User: The target is acyloxyacyl hydrolase from Cupriavidus, possibly just one domain: MQLGYGFDDSHHVQKAEVAMLWDSGFAWGNPQGWQVDLQWEVNVAHWRSTSDNNPNNLWEFGASPVVRVAWWRHTWVPFVELSVGPRLLTGTRTSDDHVISSAFQFSEYAGIGLTVGKNRNFTAGYRFQHLSNAGIKEPNPGTTFHVIYLRYHF

The starting design is a 93-residue minibinder: EREREREREIAAKLLIYWVLLRLLDFFVLKKIKKLFEEAGGDGAEEEYARLKARIFYEFRDKFVDILFPDATPEEREEIYRTMDKMIRAYLAQ

Predicted structure:
Amino acid sequence: MQLGYGFDDSHHVQKAEVAMLWDSGFAWGNPQGWQVDLQWEVNVAHWRSTSDNNPNNLWEFGASPVVRVAWWRHTWVPFVELSVGPRLLTGTRTSDDHVISSAFQFSEYAGIGLTVGKNRNFTAGYRFQHLSNAGIKEPNPGTTFHVIYLRYHF
Amino acid sequence: EREREREREIAAKLLIYWVLLRLLDFFVLKKIKKLFEEAGGDGAEEEYARLKARIFYEFRDKFVDILFPDATPEEREEIYRTMDKMIRAYLAQ
């Protein structure tokens, strides 16, 4: 279970996000050292515009593969994560200043994080995430989030 | 059963390649594209497109050498065919 908060200051958009991640079963490297693995992510987010110019709210739904590179030597596990995946929005406008034209978007992100706890149950992280319609329809200004999140593994 | 598991592992590595290819474009190549646009001229866009294609194919070759060292000739040919489809689809955007 993952809870996140994201913001795009240039386009006046914030989002709150819930995600689920689980291991694909594919991992390579040293389980007591450097390891690369593939995870699956599904997410739901609520976007809120903070613009003064006719603001609107949207929902985001997505699914992505996530590539993780992590150092598993200790109970505290630093990692980087990389992902690309589809996102669907419930609208095409967050404000009159920010029109994204397509409900379908591609998400691209890179992030860093740290997993801690005796059972490695807690993760905190940061992602730099970009969504765009990949030029399918104009205007396509894109949306770039700085995302901070907390994750708990049951 | 074993062949399905081998095919799934190959597919997972190809998915990782696709993810890395997209992120390379987003984080690196778009910055380089801006440099070509600032230089101007009628040939700048064509030069950028040529560079992008070269980088993707060179990255493909290194990825295959590192991640598929034990591929049979038949597997290697299929892996290259799949990667080439990915690169062509991406560059057509």

Where do they meet?

Expert: The binder's first helix lies across the target's strands. Its earlier turns meet target Phe26, Trp28, Trp40, Pro65 and Val67, and its later turns reach Leu82 through Val84, Glu108 through Ala110, Phe128 and His130. All structures and binding outcomes here are predictions from modelled complexes, not measurements.

User: Any binding benefit from Lys33Arg in the binder?

Expert: No predicted benefit, no harm. Neither positively charged side chain steadily touches the target from this spot on the first helix. Binder Trp18 gains contact with target Val84, but the starting design remains the incumbent.

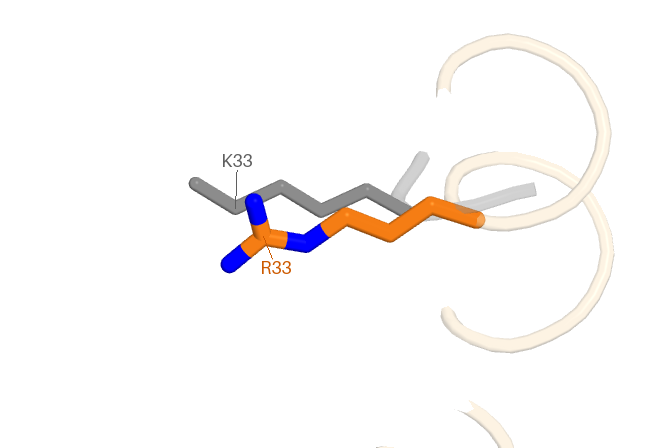
Lys33Arg, with no target residue near enough to draw; close-ups show old side chains gray, new ones orange and target residues blue. In every panel, a dashed line is a polar contact in that particular model; a bond that most other predictions lack is treated as absent in the text.

User: What's Arg22Phe likely to do to binding?

Expert: Likely diminish it. Binder Arg22 rests against target Val84 and forms a salt bridge with Glu108. The variant cannot be placed reliably, but a plausible cost is leaving that carboxylate without a polar partner.

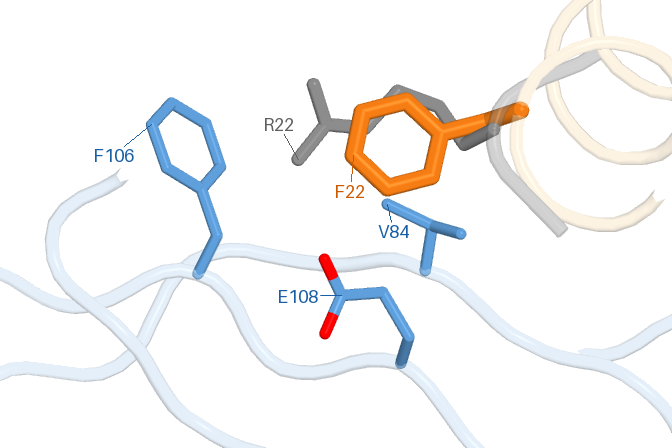
Arg22Phe beside target Val84, Phe106 and Glu108.

User: Classify the effect of Glu9Asp + Arg22Lys on interface affinity: enhancing, neutral, or detrimental?

Expert: Detrimental, as predicted. Binder Glu9 touches target Phe26 and hydrogen-bonds to Trp28, while Arg22 pairs with Glu108. Both substitutions keep the charge but shorten the reach, which may matter, though the variant's placement is too uncertain to tell.

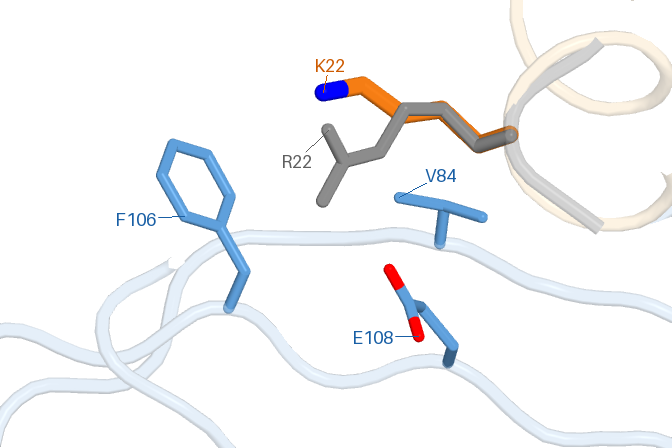
Arg22Lys near target Val84, Phe106 and Glu108.

User: Would you expect Glu9Asp + Leu20Tyr to destabilise the binder–target complex?

Expert: Yes, it is likely destabilised, with no dependable binding arrangement. Aspartate might fall short of target Trp28, and tyrosine adds bulk where binder Leu20 only grazes target Leu82. Either could be responsible.

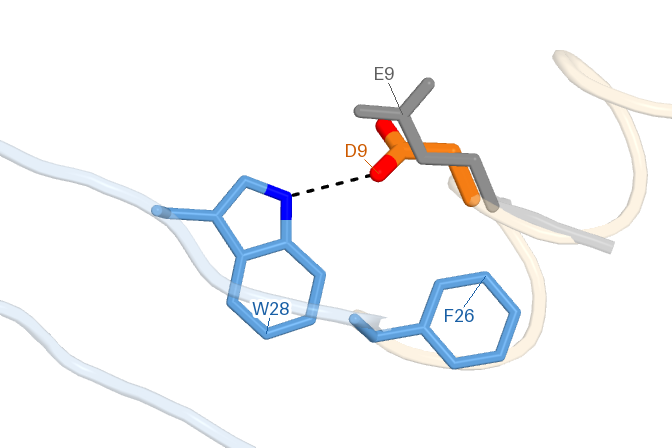
Glu9Asp beside target Phe26 and Trp28.

User: Does binding gain anything from Val19Trp?

Expert: No, it's a predicted liability. Binder Val19 sits against target Val67 and Ser83 in the middle of the interface. The new geometry is uncertain, but an indole ring is probably too large there.

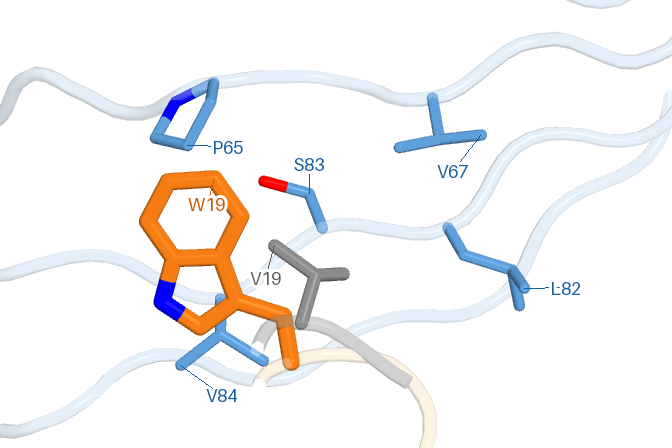
Val19Trp amid target Pro65, Val67, Leu82, Ser83 and Val84.

User: How is Lys13Tyr + Leu15Met likely to affect binding?

Expert: It likely weakens it. Binder Lys13 lies along target Trp28, and Leu15 meets Trp40 and Pro65. A rigid ring and an unbranched chain may fit those surfaces less well, but no trustworthy pose emerges to show it.

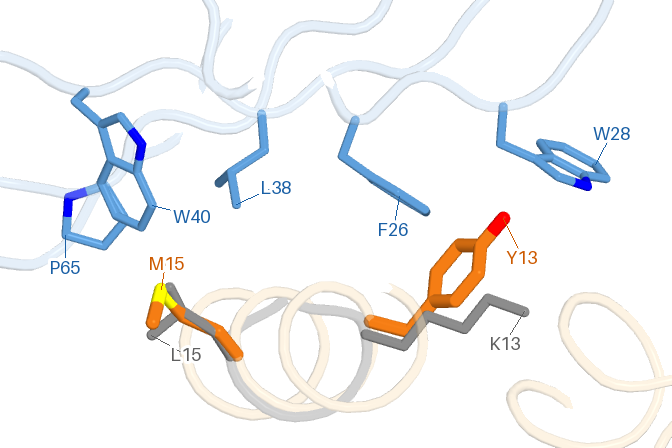
Lys13Tyr + Leu15Met with target Phe26, Trp28, Leu38, Trp40 and Pro65.

User: Is Ala12Ile + Arg22Ser enhancing, neutral, or detrimental for affinity?

Expert: The prediction is detrimental. Isoleucine could crowd target Phe26, which binder Ala12 already touches, and serine cannot reproduce the salt bridge to target Glu108. Both ideas are tentative because the variant's docking is unresolved.

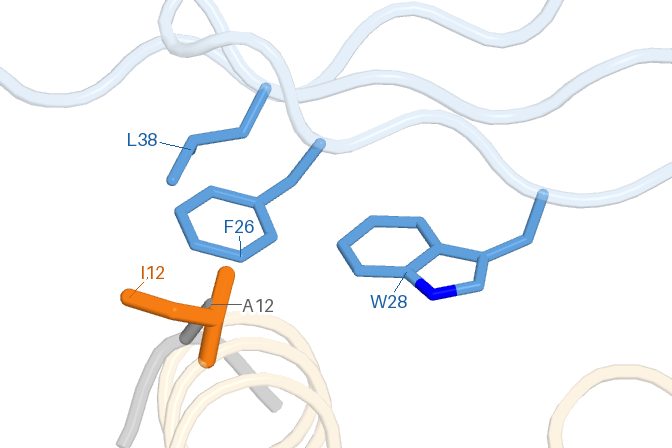
Ala12Ile near target Phe26, Trp28 and Leu38.

User: Would Arg22His + Leu23Ser destabilise the complex?

Expert: No, it is likely stabilised by a large margin, and this variant becomes the incumbent. Binder His22 keeps target Val84, adds Phe106 and replaces the Glu108 salt bridge with a hydrogen bond. Leu23 touched target Leu82, Val84 and Glu108, whereas Ser23 retains only Leu82.

Elsewhere, binder Trp18 gains target Val84 and Phe106, Val19 gains Leu82, and Glu9 loses Phe26. Smaller side chains may let the helix settle better, with histidine offering both a ring and a polar partner, but neither substitution can be credited alone.

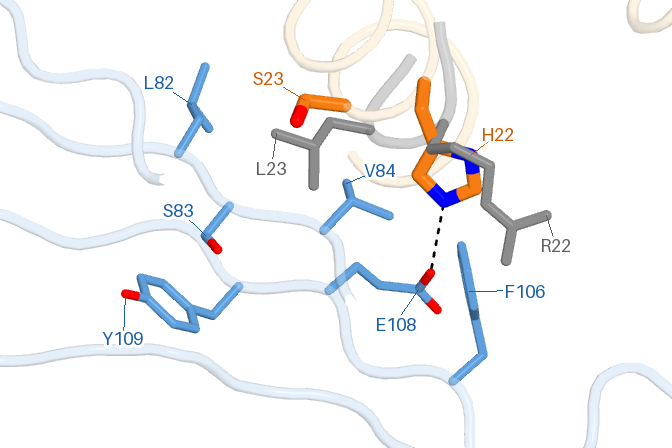
Arg22His + Leu23Ser facing target Leu82, Val84, Phe106 and Glu108.

User: Any binding benefit from Ala12Met + Phe26Leu?

Expert: None. It's a large predicted liability. Binder Met12 keeps target Phe26 and adds Trp40. However, leucine at binder position 26 holds only target Glu108, losing the His130 contact its ring made, and binder Phe27 loses Glu108. Those losses may outweigh the gain, or methionine may itself fit poorly.

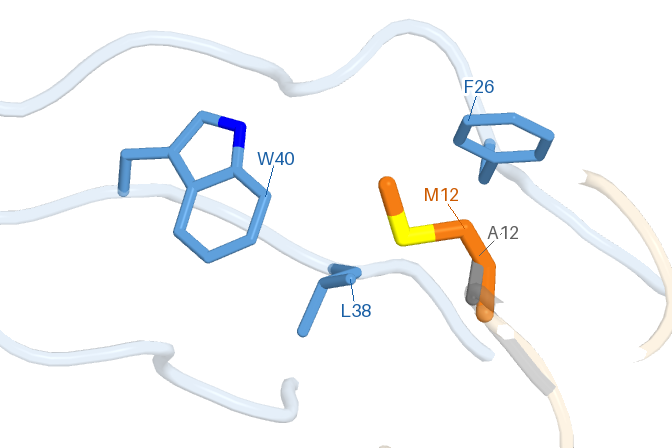
Ala12Met beside target Phe26, Leu38 and Trp40.

User: What's Ile16Val likely to do to binding?

Expert: Likely enhance it, making this the new incumbent. Binder Val16 keeps isoleucine's contacts with target Leu38 and Val67 and adds Trp28. Binder Ala12 also reaches Trp28, and Glu9 regains target Phe26. Removing one carbon seems to let the helix nestle against these aromatic rings.

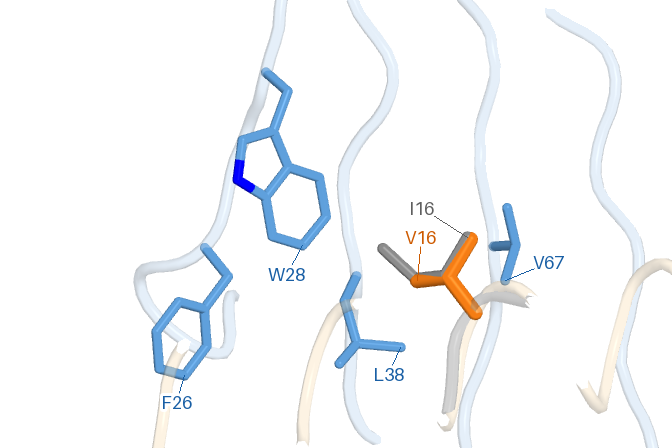
Ile16Val among target Phe26, Trp28, Leu38 and Val67.

User: How would you classify Glu9Arg + Leu15Phe for affinity?

Expert: Strongly detrimental in the model. Arginine only brushes target Phe26 and Trp28 and lacks glutamate's hydrogen bond. Binder Phe15 meets target Leu38, Trp40 and Pro65, as leucine did, but Val19 loses target Leu82 and Ser83. The larger ring may prop the helix up, although the charge reversal could matter as much.

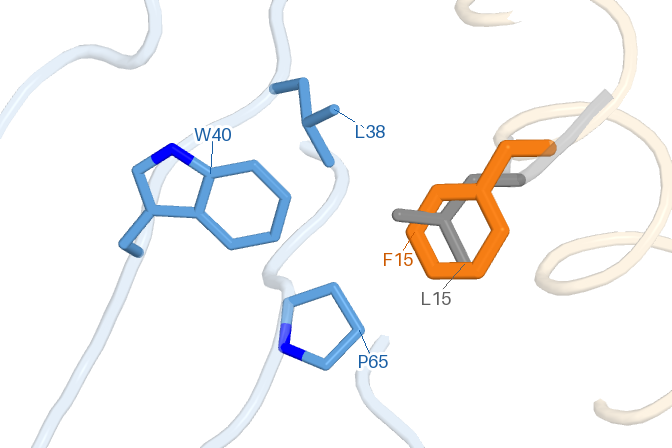
Leu15Phe against target Leu38, Trp40 and Pro65.

User: Would you expect Val19Ser + Phe26Glu to destabilise the complex?

Expert: Yes, likely severely, and no clear bound position emerges. Binder Val19 covers target Pro65, Val67, Leu82 and Ser83, a largely nonpolar patch that probably suits serine poorly. Replacing binder Phe26 with glutamate removes a ring from target Glu108 and His130 and may repel the former.

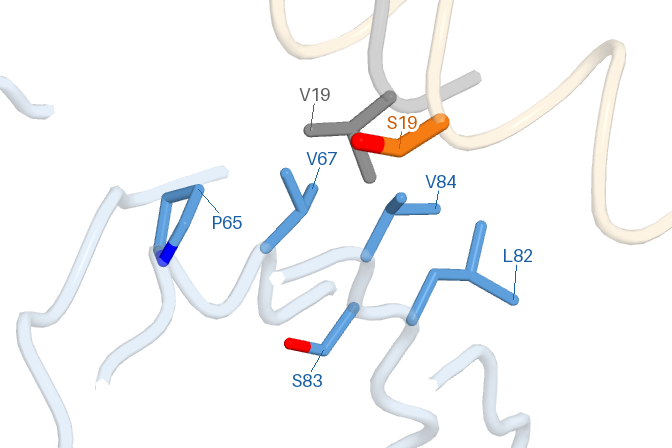
Val19Ser near target Pro65, Val67, Leu82, Ser83 and Val84.

User: Is there a binding benefit from Glu1Gly + Trp18Phe?

Expert: Yes, a predicted benefit, and the pair joins the incumbent. Binder position 1, in the terminal loop, has no lasting target contact either way. Trp18 lay against target Val84 and Phe106, while Phe18 merely skims Val84. The contacts don't explain the gain or say which substitution supplies it.

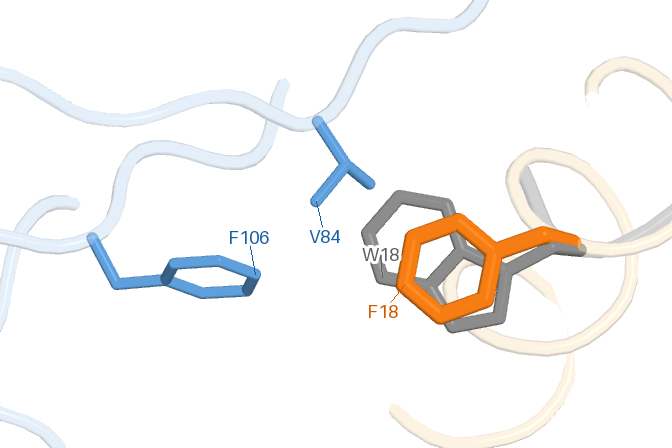
Trp18Phe beside target Val84 and Phe106.

User: What is the likely effect of Ala12Gly + Phe27Leu on binding?

Expert: Likely a sharp decline. Without alanine's methyl group, binder position 12 hardly meets target Phe26 and Trp28, and glycine may loosen the helix. Binder Phe27 spanned target Glu108, Tyr109, Ala110 and Phe128, but leucine keeps only Ala110.

Binder Phe26 picks up Tyr109 and Phe128, yet Glu9 loses its target Phe26 contact and Trp28 hydrogen bond, and His22 loses its bond to Glu108. Both ends of the interface appear disturbed.

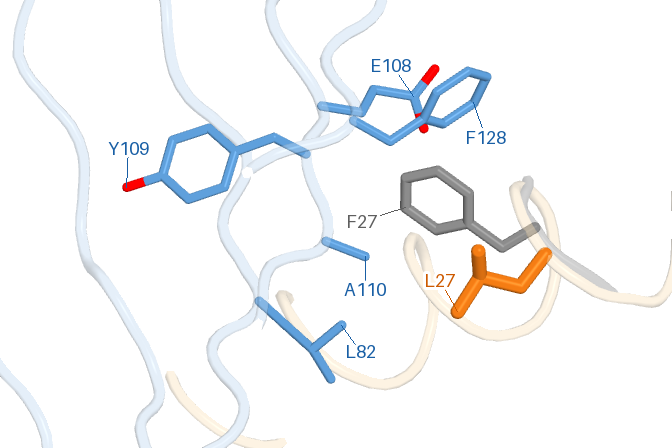
Phe27Leu with target Leu82, Glu108, Tyr109, Ala110 and Phe128.

User: Classify Glu9Met + Phe26His: enhancing, neutral, or detrimental?

Expert: Highly detrimental to predicted affinity. Binder Met9 lacks the hydrogen bond to target Trp28 and makes only glancing contact with it and target Phe26. Binder His26 keeps target Glu108 and His130 and even adds a hydrogen bond to Glu108. Losing glutamate may dominate, or position 26 may prefer a nonpolar ring.

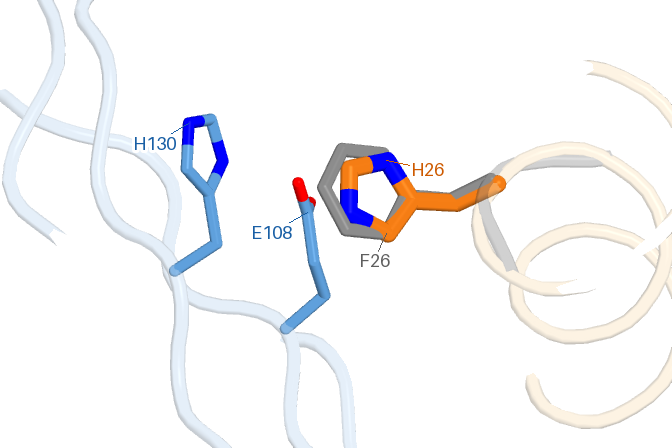
Phe26His next to target Glu108 and His130.

User: Would Lys13Ser destabilise the complex?

Expert: Yes, it is likely destabilised. Binder Lys13 lies along target Trp28, which serine scarcely reaches, and Glu9 also loses its hydrogen bond to that residue. Lysine's long chain probably both covers the ring and helps position the glutamate.

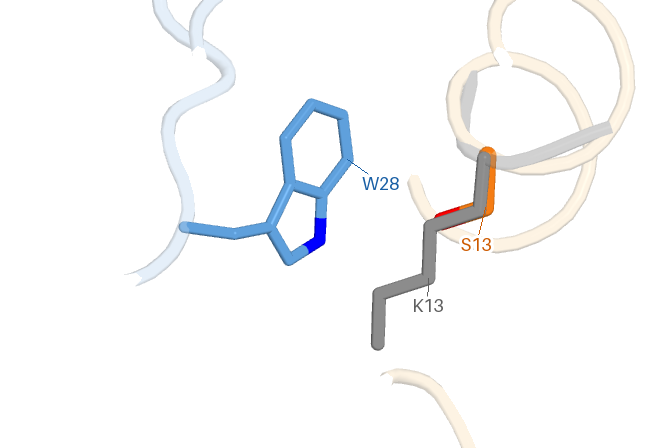
Lys13Ser beside target Trp28.

User: Which design comes out best overall?

Expert: The incumbent carrying Glu1Gly + Ile16Val + Trp18Phe + Arg22His + Leu23Ser. It is predicted to bind far better than the start, with a confidently modelled interface.

Its sequence is: GREREREREIAAKLLVYFVLLHSLDFFVLKKIKKLFEEAGGDGAEEEYARLKARIFYEFRDKFVDILFPDATPEEREEIYRTMDKMIRAYLAQ

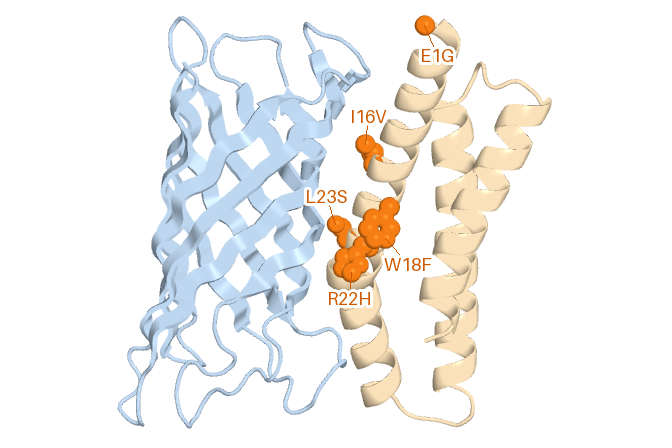
The final complex, with the target pale blue, the binder pale orange and side chains that differ from the start as orange spheres.

User: What does this target want from a binder?

Expert: The predictions favor a close-fitting helix with compact side chains in the middle. Around target Trp28, they favor binder Glu9 as a hydrogen-bond acceptor, a long Lys13 and a small Ala12, with Leu67 from the second helix also touching the ring. Moderate aliphatic residues, binder Leu15, Val16 and Val19, suit the patch around target Leu38, Trp40, Pro65 and Val67.

Further along, they favor binder His22 bonding to target Glu108, together with a small Ser23 against Leu82. The nonpolar rings of binder Phe26 and Phe27 cover target His130 and the Tyr109, Ala110 and Phe128 surface, respectively.

They argue against bulk at binder position 19, phenylalanine at 22 and shortening Lys13 to serine. Replacing binder Glu9, Ala12, Leu15, Phe26 or Phe27 also looks risky, though that evidence comes entirely from paired substitutions.